Target, the glycine cleavage system H protein from Bacillota: MAVEQPQQWRVPEDRRYDDRHQWYLLIGSTVTVGITDYTQDTAGDILYLSVPRVGARIQAGEPMGSVESGKWVGQIYAPFDGVVVDANPRVEEDPQLLNRDPYGAGWICKIRPNRSEDVHRLLSPREYQALLLSLAAGSAH

Starting antibody Fv, with its heavy (HC) and light (LC) chains each numbered sequentially: VH: QVQLVQSGAEVKKPGASVKVSCKAFGYTFTRYLMHWVRQAPGQGLEWVGWIFFSSGITRYAQKFQGRVTMTRDTSISTAYMELSRLRSDDTAVYYCARRGRGPSARALAYWGQGTMVTVSS VL: DIQMTQSPSSVSASVGDRVTIACQASQSIQYYLNWYQQRPGKAPQLLIYKADNLQSGVPSRFSGSGSGTDFTLTINSLQPEDFATYYCQQSLRLAATFGGGTKLEIK

Predicted complex (target, then binder):
Amino acid sequence: MAVEQPQQWRVPEDRRYDDRHQWYLLIGSTVTVGITDYTQDTAGDILYLSVPRVGARIQAGEPMGSVESGKWVGQIYAPFDGVVVDANPRVEEDPQLLNRDPYGAGWICKIRPNRSEDVHRLLSPREYQALLLSLAAGSAH
Amino acid sequence: QVQLVQSGAEVKKPGASVKVSCKAFGYTFTRYLMHWVRQAPGQGLEWVGWIFFSSGITRYAQKFQGRVTMTRDTSISTAYMELSRLRSDDTAVYYCARRGRGPSARALAYWGQGTMVTVSS
Amino acid sequence: DIQMTQSPSSVSASVGDRVTIACQASQSIQYYLNWYQQRPGKAPQLLIYKADNLQSGVPSRFSGSGSGTDFTLTINSLQPEDFATYYCQQSLRLAATFGGGTKLEIK
């Protein structure tokens, strides 16, 4: 079985993740959302993104924004029902912040979930790391 | 202070090619895309494509695939649009345009003066 | 591709009038709609971004509204300099598309 060398994608321990390669940081009642190091690395230079408007209601699984690179267009999905309470003005001005600092200055929006316990159903850092390893093993086909 | 200055008017015969230039001033050229938009006489605005100056990656409207090539020269902060196999319905003013800053970053806030390209036999 | 439809294609009005121009998208573009003003012989100028935000230097007699698929540009108390062609443009996608334009003519 030939295994490609997995890329070393950072997975911070202080937040949660999903299988769409988004990260979620809970502080108080507010969840900050962004894309992972895996997404920014595989997408290449990010040229454009749409962010949700503050005050927008979101439903789990629905698109709430998009990310465009030269070779890829992806959706940003809502992880659970909630309301957008903040949107990062810097990433519309400088989309490559998502490449340079996906876990910090490259945050996309902040949401208040309808049910705060829904955050705990997201992937832990360890579970997300396992997902990334399974993708590398799967690509050996 | 952002300014886009385009090359002068061109008259071409059908089947020829034209290359329009757009020189950028007043900003870090490589951090931005340049859009190209055309307008036939008496008609509306039509998006042609964009180029990202840092990498040279391009995207073209499907209508122009195979006939348009967008390039850039980062050393002189200049974008180019070349349209080949010209037809009379390619007669138009061709504009370069760049997005705005801050909250207007998704809008085309800066436009060149336009370059008239006339295709006639 | 997202299609943008403007109506009317032209309108005649007098100085001081209130004019409303409509723009409709073929699918939801949320609030990602921009409006441009183009005076004869000039390049387009950004007027409104994100549906209802005035660009710096644009007079308050201009306003935008709408979300989803239906958008409106309103000009209150027309001035002589407002006789121009107006275009909407979706910015949900980087590959822009424009409406067909609305020519505002003096009556």
């Amino acid at each position: 079985m030939a295994v490609e060398q997995p890329q070393q994608w950072r997975v911070p321990e202080d937040r949660r993740y999903d299988d769409r390669h988004q990260w979620y940081l809970l502080i108080g009642s507010t969840v900050t959302v962004g894309i992972t190091d895996y997404t920014q690395d595989t997408a290449g230079d990010i040229l454009y993104l749409s962010v949700p408007r503050v005050g927008a209601r979101i439903q789990a699984g629905e698109p709430m924004g998009s990310v465009e690179s030269g070779k890829w267009v992806g959706q940003i999905y809502a992880p659970f029902d909630g309301v957008v309470v903040d949107a990062n003005p810097r990433v519309e001005e400088d989309p490559q912040l998502l490449n340079r600092d996906p876990y910090g200055a490259g945050w996309i929006c902040k949401i208040r979930p309808n049910r705060s316990e829904d955050v705990h159903r997201l992937l832990s850092p360890r579970e997300y790391q396992a997902l990334l390893l399974s993708l590398a093993a799967g690509s050996a086909h | 202070q952002v300014q886009l200055v385009q090359s002068g008017a061109e008259v071409k015969k059908p089947g020829a090619s034209v290359k329009v230039s757009c020189k950028a001033f007043g900003y870090t050229f490589t951090r931005y895309l340049m859009h190209w938009v055309r307008q036939a006489p008496g008609q509306g605005l039509e998006w042609v494509g964009w180029i990202f100056f840092s990498s040279g990656i391009t995207r073209y409207a499907q209508k122009f695939q195979g006939r348009v090539t967008m390039t850039r020269d980062t050393s002189i902060s200049t974008a180019y649009m070349e349209l080949s196999r010209l037809r009379s319905d390619d007669t138009a003013v061709y504009y370069c345009a760049r997005r705005g800053r801050g909250p207007s970053a998704r809008a085309l806030a800066y436009w060149g003066q336009g370059t008239m390209v006339t295709v006639s036999s | 591709d997202i299609q943008m439809t403007q109506s009317p294609s032209s309108v005649s009005a007098s100085v001081g009038d209130r004019v409303t121009i409509a723009c409709q998208a073929s699918q939801s573009i949320q609030y990602y709609l921009n409006w441009y003003q183009q005076r004869p012989g000039k390049a387009p100028q950004l007027l409104i971004y994100k549906a209802d935000n005035l660009q710096s230097g644009v007079p308050s007699r201009f306003s935008g509204s709408g979300s989803g698929t239906d958008f409106t540009l309103t000009i209150n108390s027309l001035q002589p300099e407002d006789f121009a062609t107006y275009y909407c443009q979706q910015s949900l996608r980087l590959a822009a598309t424009f409406g067909g334009g609305t020519k505002l003519e003096i009556k």

All structures and effects described here come from computation, and none has been measured by experiment.

## Variant 1

With HC Arg101Val and HC Arg106Glu, predicted binding is much weaker. HC Arg106 originally lies against target Tyr48, Ser50 and Glu92 and hydrogen-bonds to the Leu49 backbone, while HC Arg101 only grazes target Glu93. The variant cannot be placed reliably on the target. Removing two positive charges and adding a negative one near these glutamates plausibly causes repulsion.

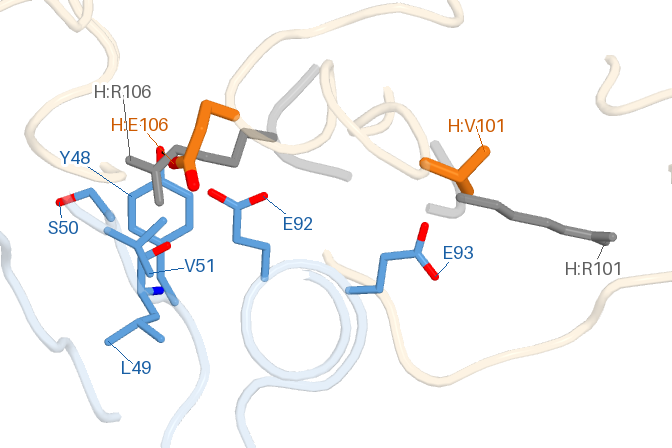
HC Arg101Val and HC Arg106Glu near target Tyr48, Glu92 and Glu93, with old side chains gray, new ones orange and target residues blue. Each close-up shows one of several predicted models, with close polar atoms joined by dashes; some don't hold up in repeat predictions, and the text doesn't count them.

## Variant 2

HC Phe52Arg with LC Arg93Asn is predicted to impair binding severely. The original side chains rest on target Leu47 and Val73, respectively, and the variant yields no trustworthy complex. A charged group and a short amide may cover these nonpolar residues poorly, though either mutation could be responsible.

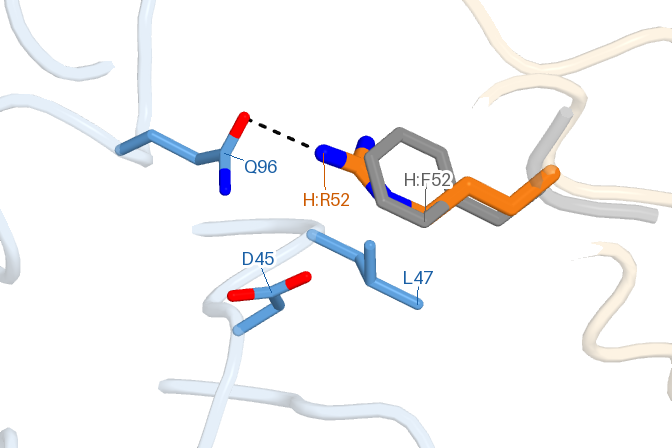
HC Phe52Arg beside target Asp45, Leu47 and Gln96.

## Variant 3

HC Arg31Lys and HC Phe52Tyr leave predicted binding about the same. The tyrosine keeps the ring contact with target Leu47 and adds a hydrogen bond to Gln96. The lysine loses the arginine's salt bridge to target Asp94, along with its proximity to the like-charged Arg100. These changes may cancel, or each may matter little.

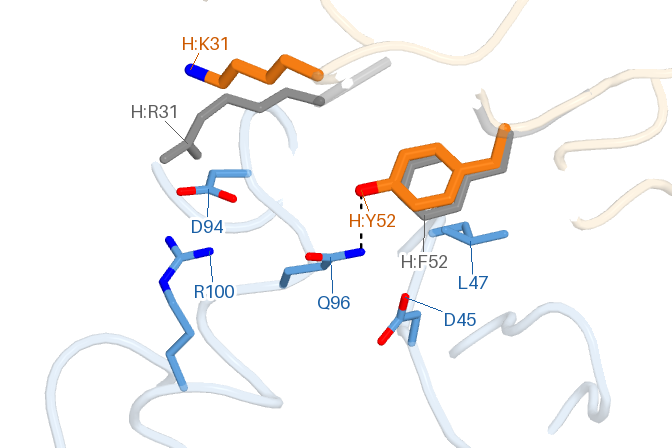
HC Arg31Lys and HC Phe52Tyr with target Leu47, Asp94, Gln96 and Arg100.

## Variant 4

Combining HC Phe52Gly and LC Leu94Pro makes predicted binding far weaker. No dependable structure emerges, so any explanation rests on the old contacts. Glycine removes the ring that covers target Leu47. Proline replaces a leucine that touches target Tyr48 and hydrogen-bonds through its backbone to Glu68, a bond that proline, lacking an amide hydrogen, probably cannot keep.

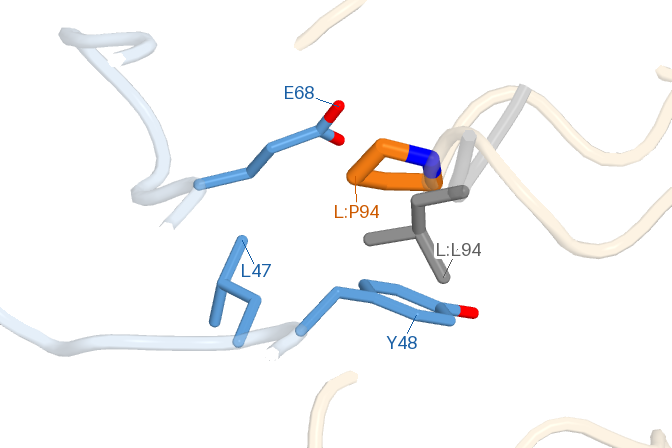
LC Leu94Pro next to target Leu47, Tyr48 and Glu68.

## Variant 5

HC Arg106Tyr plus LC Asn53Asp is predicted to impair binding. The tyrosine retains the arginine's contacts and adds hydrogen bonds to target Glu92 and the Val51 backbone. The aspartate turns a faint contact with target Arg53 into a salt bridge. Although HC Arg31 loses its bridge to target Asp94, the contacts mostly look like gains and do not explain the result.

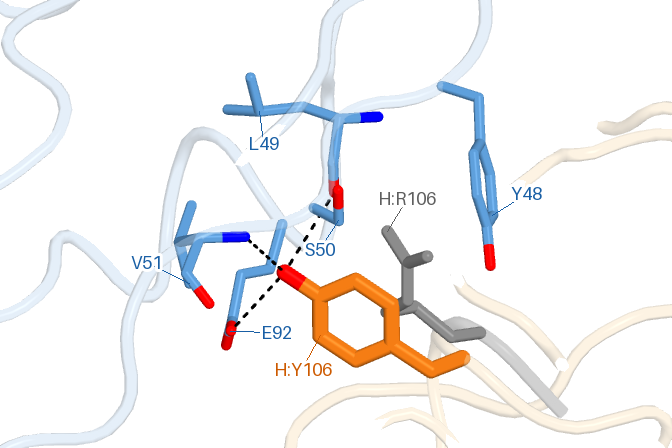
HC Arg106Tyr among target Tyr48, Leu49, Ser50, Val51 and Glu92.

## Variant 6

After HC Leu33Ile, predicted binding is essentially unchanged. Isoleucine, which branches closer to the backbone, scarcely reaches target Leu47, against which the leucine sits. The salt bridge from HC Arg31 to target Asp94 also disappears, suggesting that neither contact is essential.

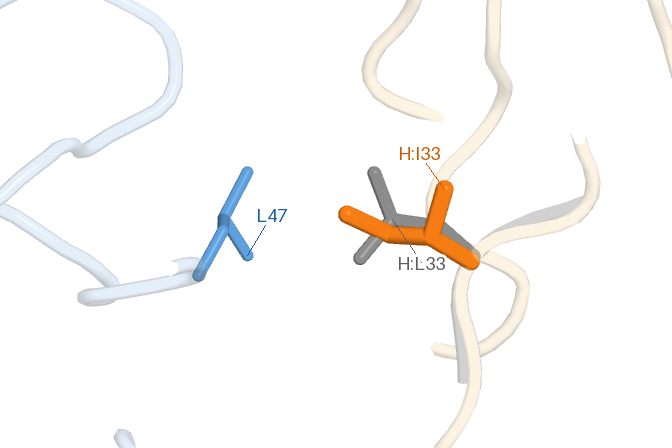
HC Leu33Ile beside target Leu47.

## Variant 7

Pairing HC Phe52Tyr with HC Ile57Asn has little effect on predicted binding. The tyrosine again covers target Leu47 and bonds to Gln96, while the asparagine largely gives up the isoleucine's contact with target Gly70. HC Arg31 loses its bridge to target Asp94. The new hydrogen bond may simply offset these losses.

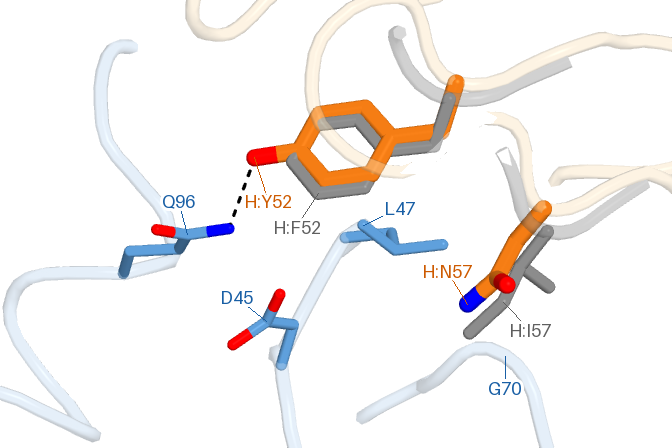
HC Phe52Tyr and HC Ile57Asn near target Leu47, Gly70 and Gln96.

## Variant 8

HC Arg101Lys is predicted to leave binding much as it is. Both side chains only brush target Glu93, and the positive charge is conserved, which probably explains the tolerance. A new contact between HC Phe52 and target Gln96 brings no evident benefit.

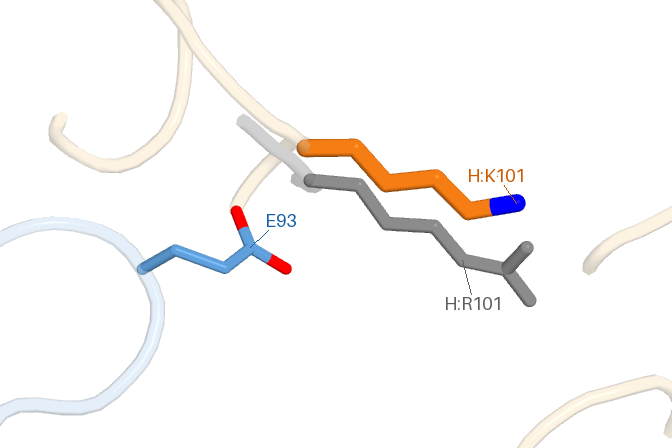
HC Arg101Lys next to target Glu93.

## Variant 9

With HC Thr28Asn and HC Ala105Ser, predicted binding stays level. HC position 28 makes no lasting contact in either form. The alanine sits against target Glu92, whereas the serine only skims Glu92 and Glu93, and LC Tyr31 loses its hydrogen bond to the target Arg53 backbone. These modest changes appear to be tolerated.

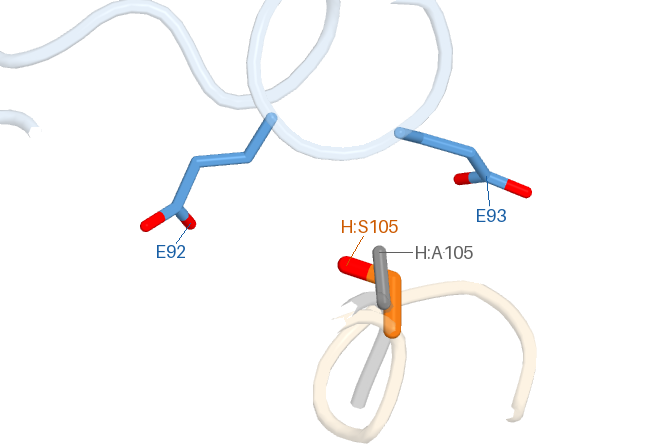
HC Ala105Ser beside target Glu92 and Glu93.

## Variant 10

LC Leu94Met makes no appreciable difference to predicted binding. Methionine preserves the nonpolar contact with target Tyr48 and leans on Glu68 in place of the backbone hydrogen bond. The salt bridge to target Glu93 passes from HC Arg99 to HC Arg101. The exchange looks even, and the starting antibody remains the best design so far.

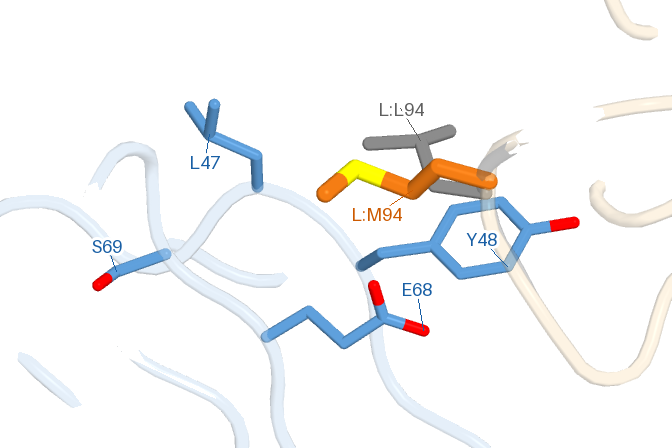
LC Leu94Met with target Leu47, Tyr48, Glu68 and Ser69.

## Variant 11

HC Phe52Tyr together with LC Tyr32His is predicted to improve binding greatly. HC Tyr52 stays on target Leu47 and adds the bond to Gln96. LC His32 still touches target Ser50 but, in this model, lacks the old hydrogen bond to the Val51 backbone.

Elsewhere, the LC Leu92 backbone bonds to target Ser66, and HC Arg99 and HC Ala105 settle against target Glu93. HC Arg99 loses its salt bridge there, and HC Arg106 and LC Tyr31 lose bonds to the target backbone at Leu49 and Arg53, respectively.

The smaller histidine may let the loops seat differently. However, neither mutation is tested alone, and earlier partners could have masked a benefit of HC Tyr52. Both are carried forward in the best design so far.

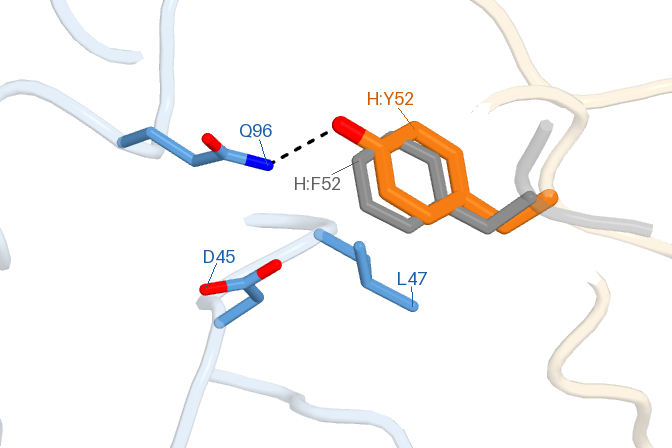
HC Phe52Tyr near target Asp45, Leu47 and Gln96.

## Variant 12

Adding HC Arg106Thr makes predicted binding stronger. In the preceding design, the arginine touches target Tyr48, Ser50 and Glu92, with a hydrogen bond to Tyr48 and a salt bridge to Glu92. Threonine keeps only the packing against Tyr48 and Glu92, while the LC Leu92 backbone gains a bond to target Ser50. A compact side chain may give the light chain room to approach this strand. The mutation joins the best design so far.

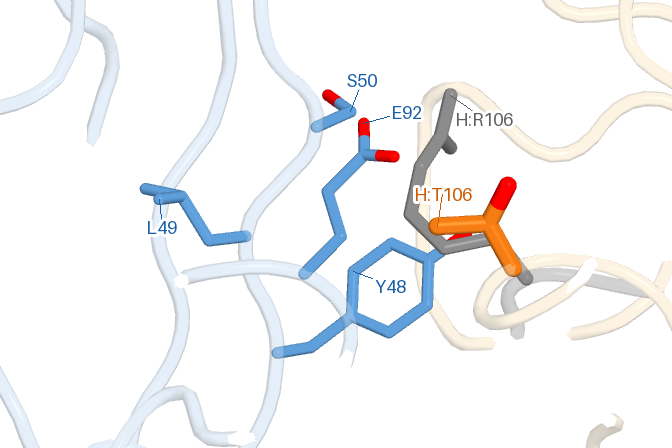
HC Arg106Thr among target Tyr48, Leu49, Ser50 and Glu92.

## Variant 13

HC Arg59Glu is predicted to impair binding. In the best design so far, the arginine forms a salt bridge with target Glu68 and a hydrogen bond to the Gly70 backbone. Glutamate loses both and puts a negative charge beside Glu68, so attraction probably turns to repulsion. The arginine stays.

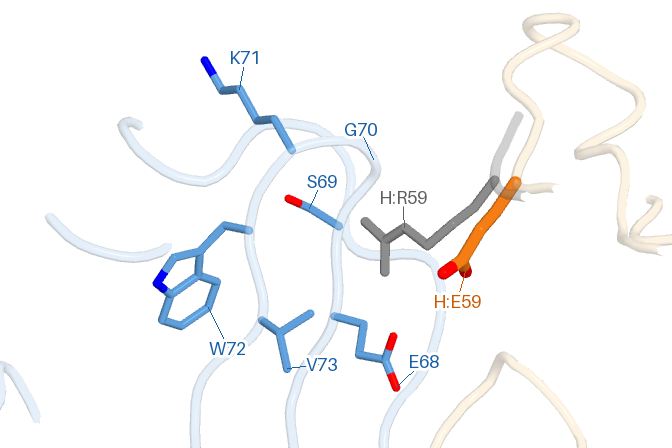
HC Arg59Glu beside target Glu68, Gly70 and their neighbours.

## Variant 14

With HC Thr106Met and LC Gln30Thr, predicted binding is weaker. Methionine reaches target Ser50 as well as Tyr48 and Glu92, but neighbouring HC Ala105 comes away from target Glu92 and Glu93. The shorter LC Thr30 loses the glutamine's contact with target Met64. Either the added bulk or that lost contact could account for the decline, and neither mutation is kept.

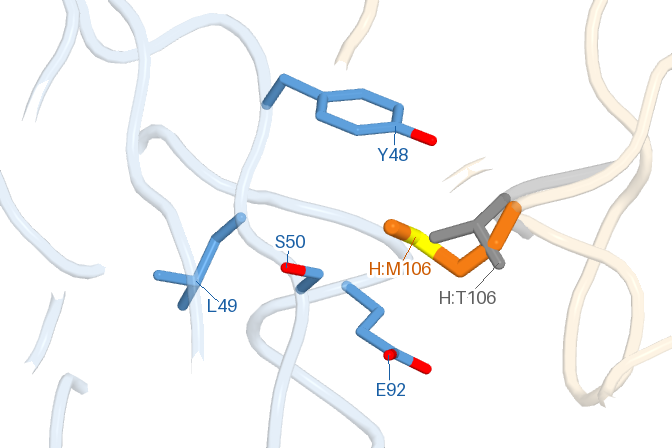
HC Thr106Met near target Tyr48, Leu49, Ser50 and Glu92.

## Variant 15

HC Arg99His with LC Leu94Met gives weaker predicted binding than the best design so far. The histidine lies against target Tyr48, giving up the arginine's packing on Glu93 and its bond to that residue's backbone. Methionine keeps the leucine's contacts and adds packing on target Leu47 and Glu68, while HC Ile57 leaves target Gly70. Since LC Leu94Met alone is neutral in the starting antibody, the histidine is the likelier cause, although the background differs.

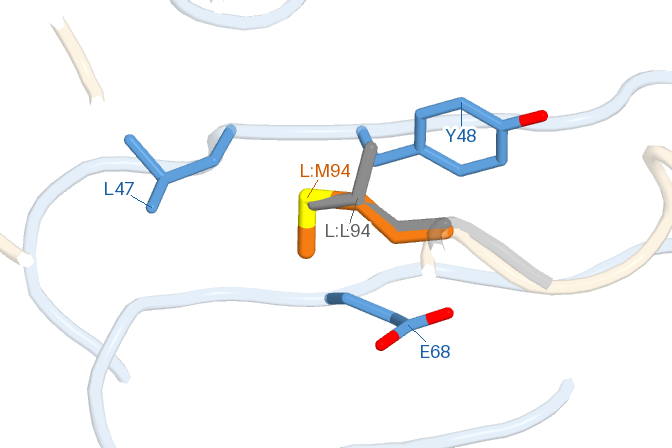
LC Leu94Met beside target Leu47, Tyr48 and Glu68.

## Final design

The best design overall carries HC Phe52Tyr, HC Arg106Thr and LC Tyr32His, and its predicted binding is much stronger than that of the starting antibody.

Final sequence: VH: QVQLVQSGAEVKKPGASVKVSCKAFGYTFTRYLMHWVRQAPGQGLEWVGWIYFSSGITRYAQKFQGRVTMTRDTSISTAYMELSRLRSDDTAVYYCARRGRGPSATALAYWGQGTMVTVSS VL: DIQMTQSPSSVSASVGDRVTIACQASQSIQYHLNWYQQRPGKAPQLLIYKADNLQSGVPSRFSGSGSGTDFTLTINSLQPEDFATYYCQQSLRLAATFGGGTKLEIK

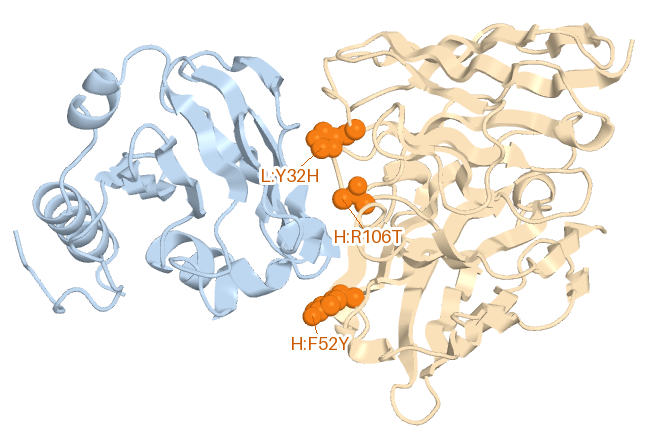
The whole final complex, with the target pale blue, the binder pale orange and the side chains that differ from the start as orange spheres.

The predictions favor a binder that covers target Leu47 and Tyr48 with aromatic and nonpolar side chains: HC Trp50 and HC Tyr52 on Leu47, and leucine or methionine at LC 94 on Tyr48. HC Tyr52, which also bonds to target Gln96, is favored in combination with LC His32, which touches target Ser50 and bonds to the Val51 backbone in the final model. Compact threonine is preferred at HC 106, accompanied by light-chain backbone bonds to target Tyr48, Ser50, Ser66 and Glu68.

Around this core, the predictions favor positive side chains facing the target's acidic residues, most clearly HC Arg59 at Glu68 and probably HC Arg99 at Glu93. Conservative changes at HC 28, 31, 33, 101 and 105 appear tolerated. The clearest thing to avoid is a negative charge beside target Glu68. Paired mutations also argue, less directly, against glycine or arginine at HC 52, proline at LC 94, and acidic or bulky replacements at HC 106. Extra contacts alone do not ensure stronger predicted binding.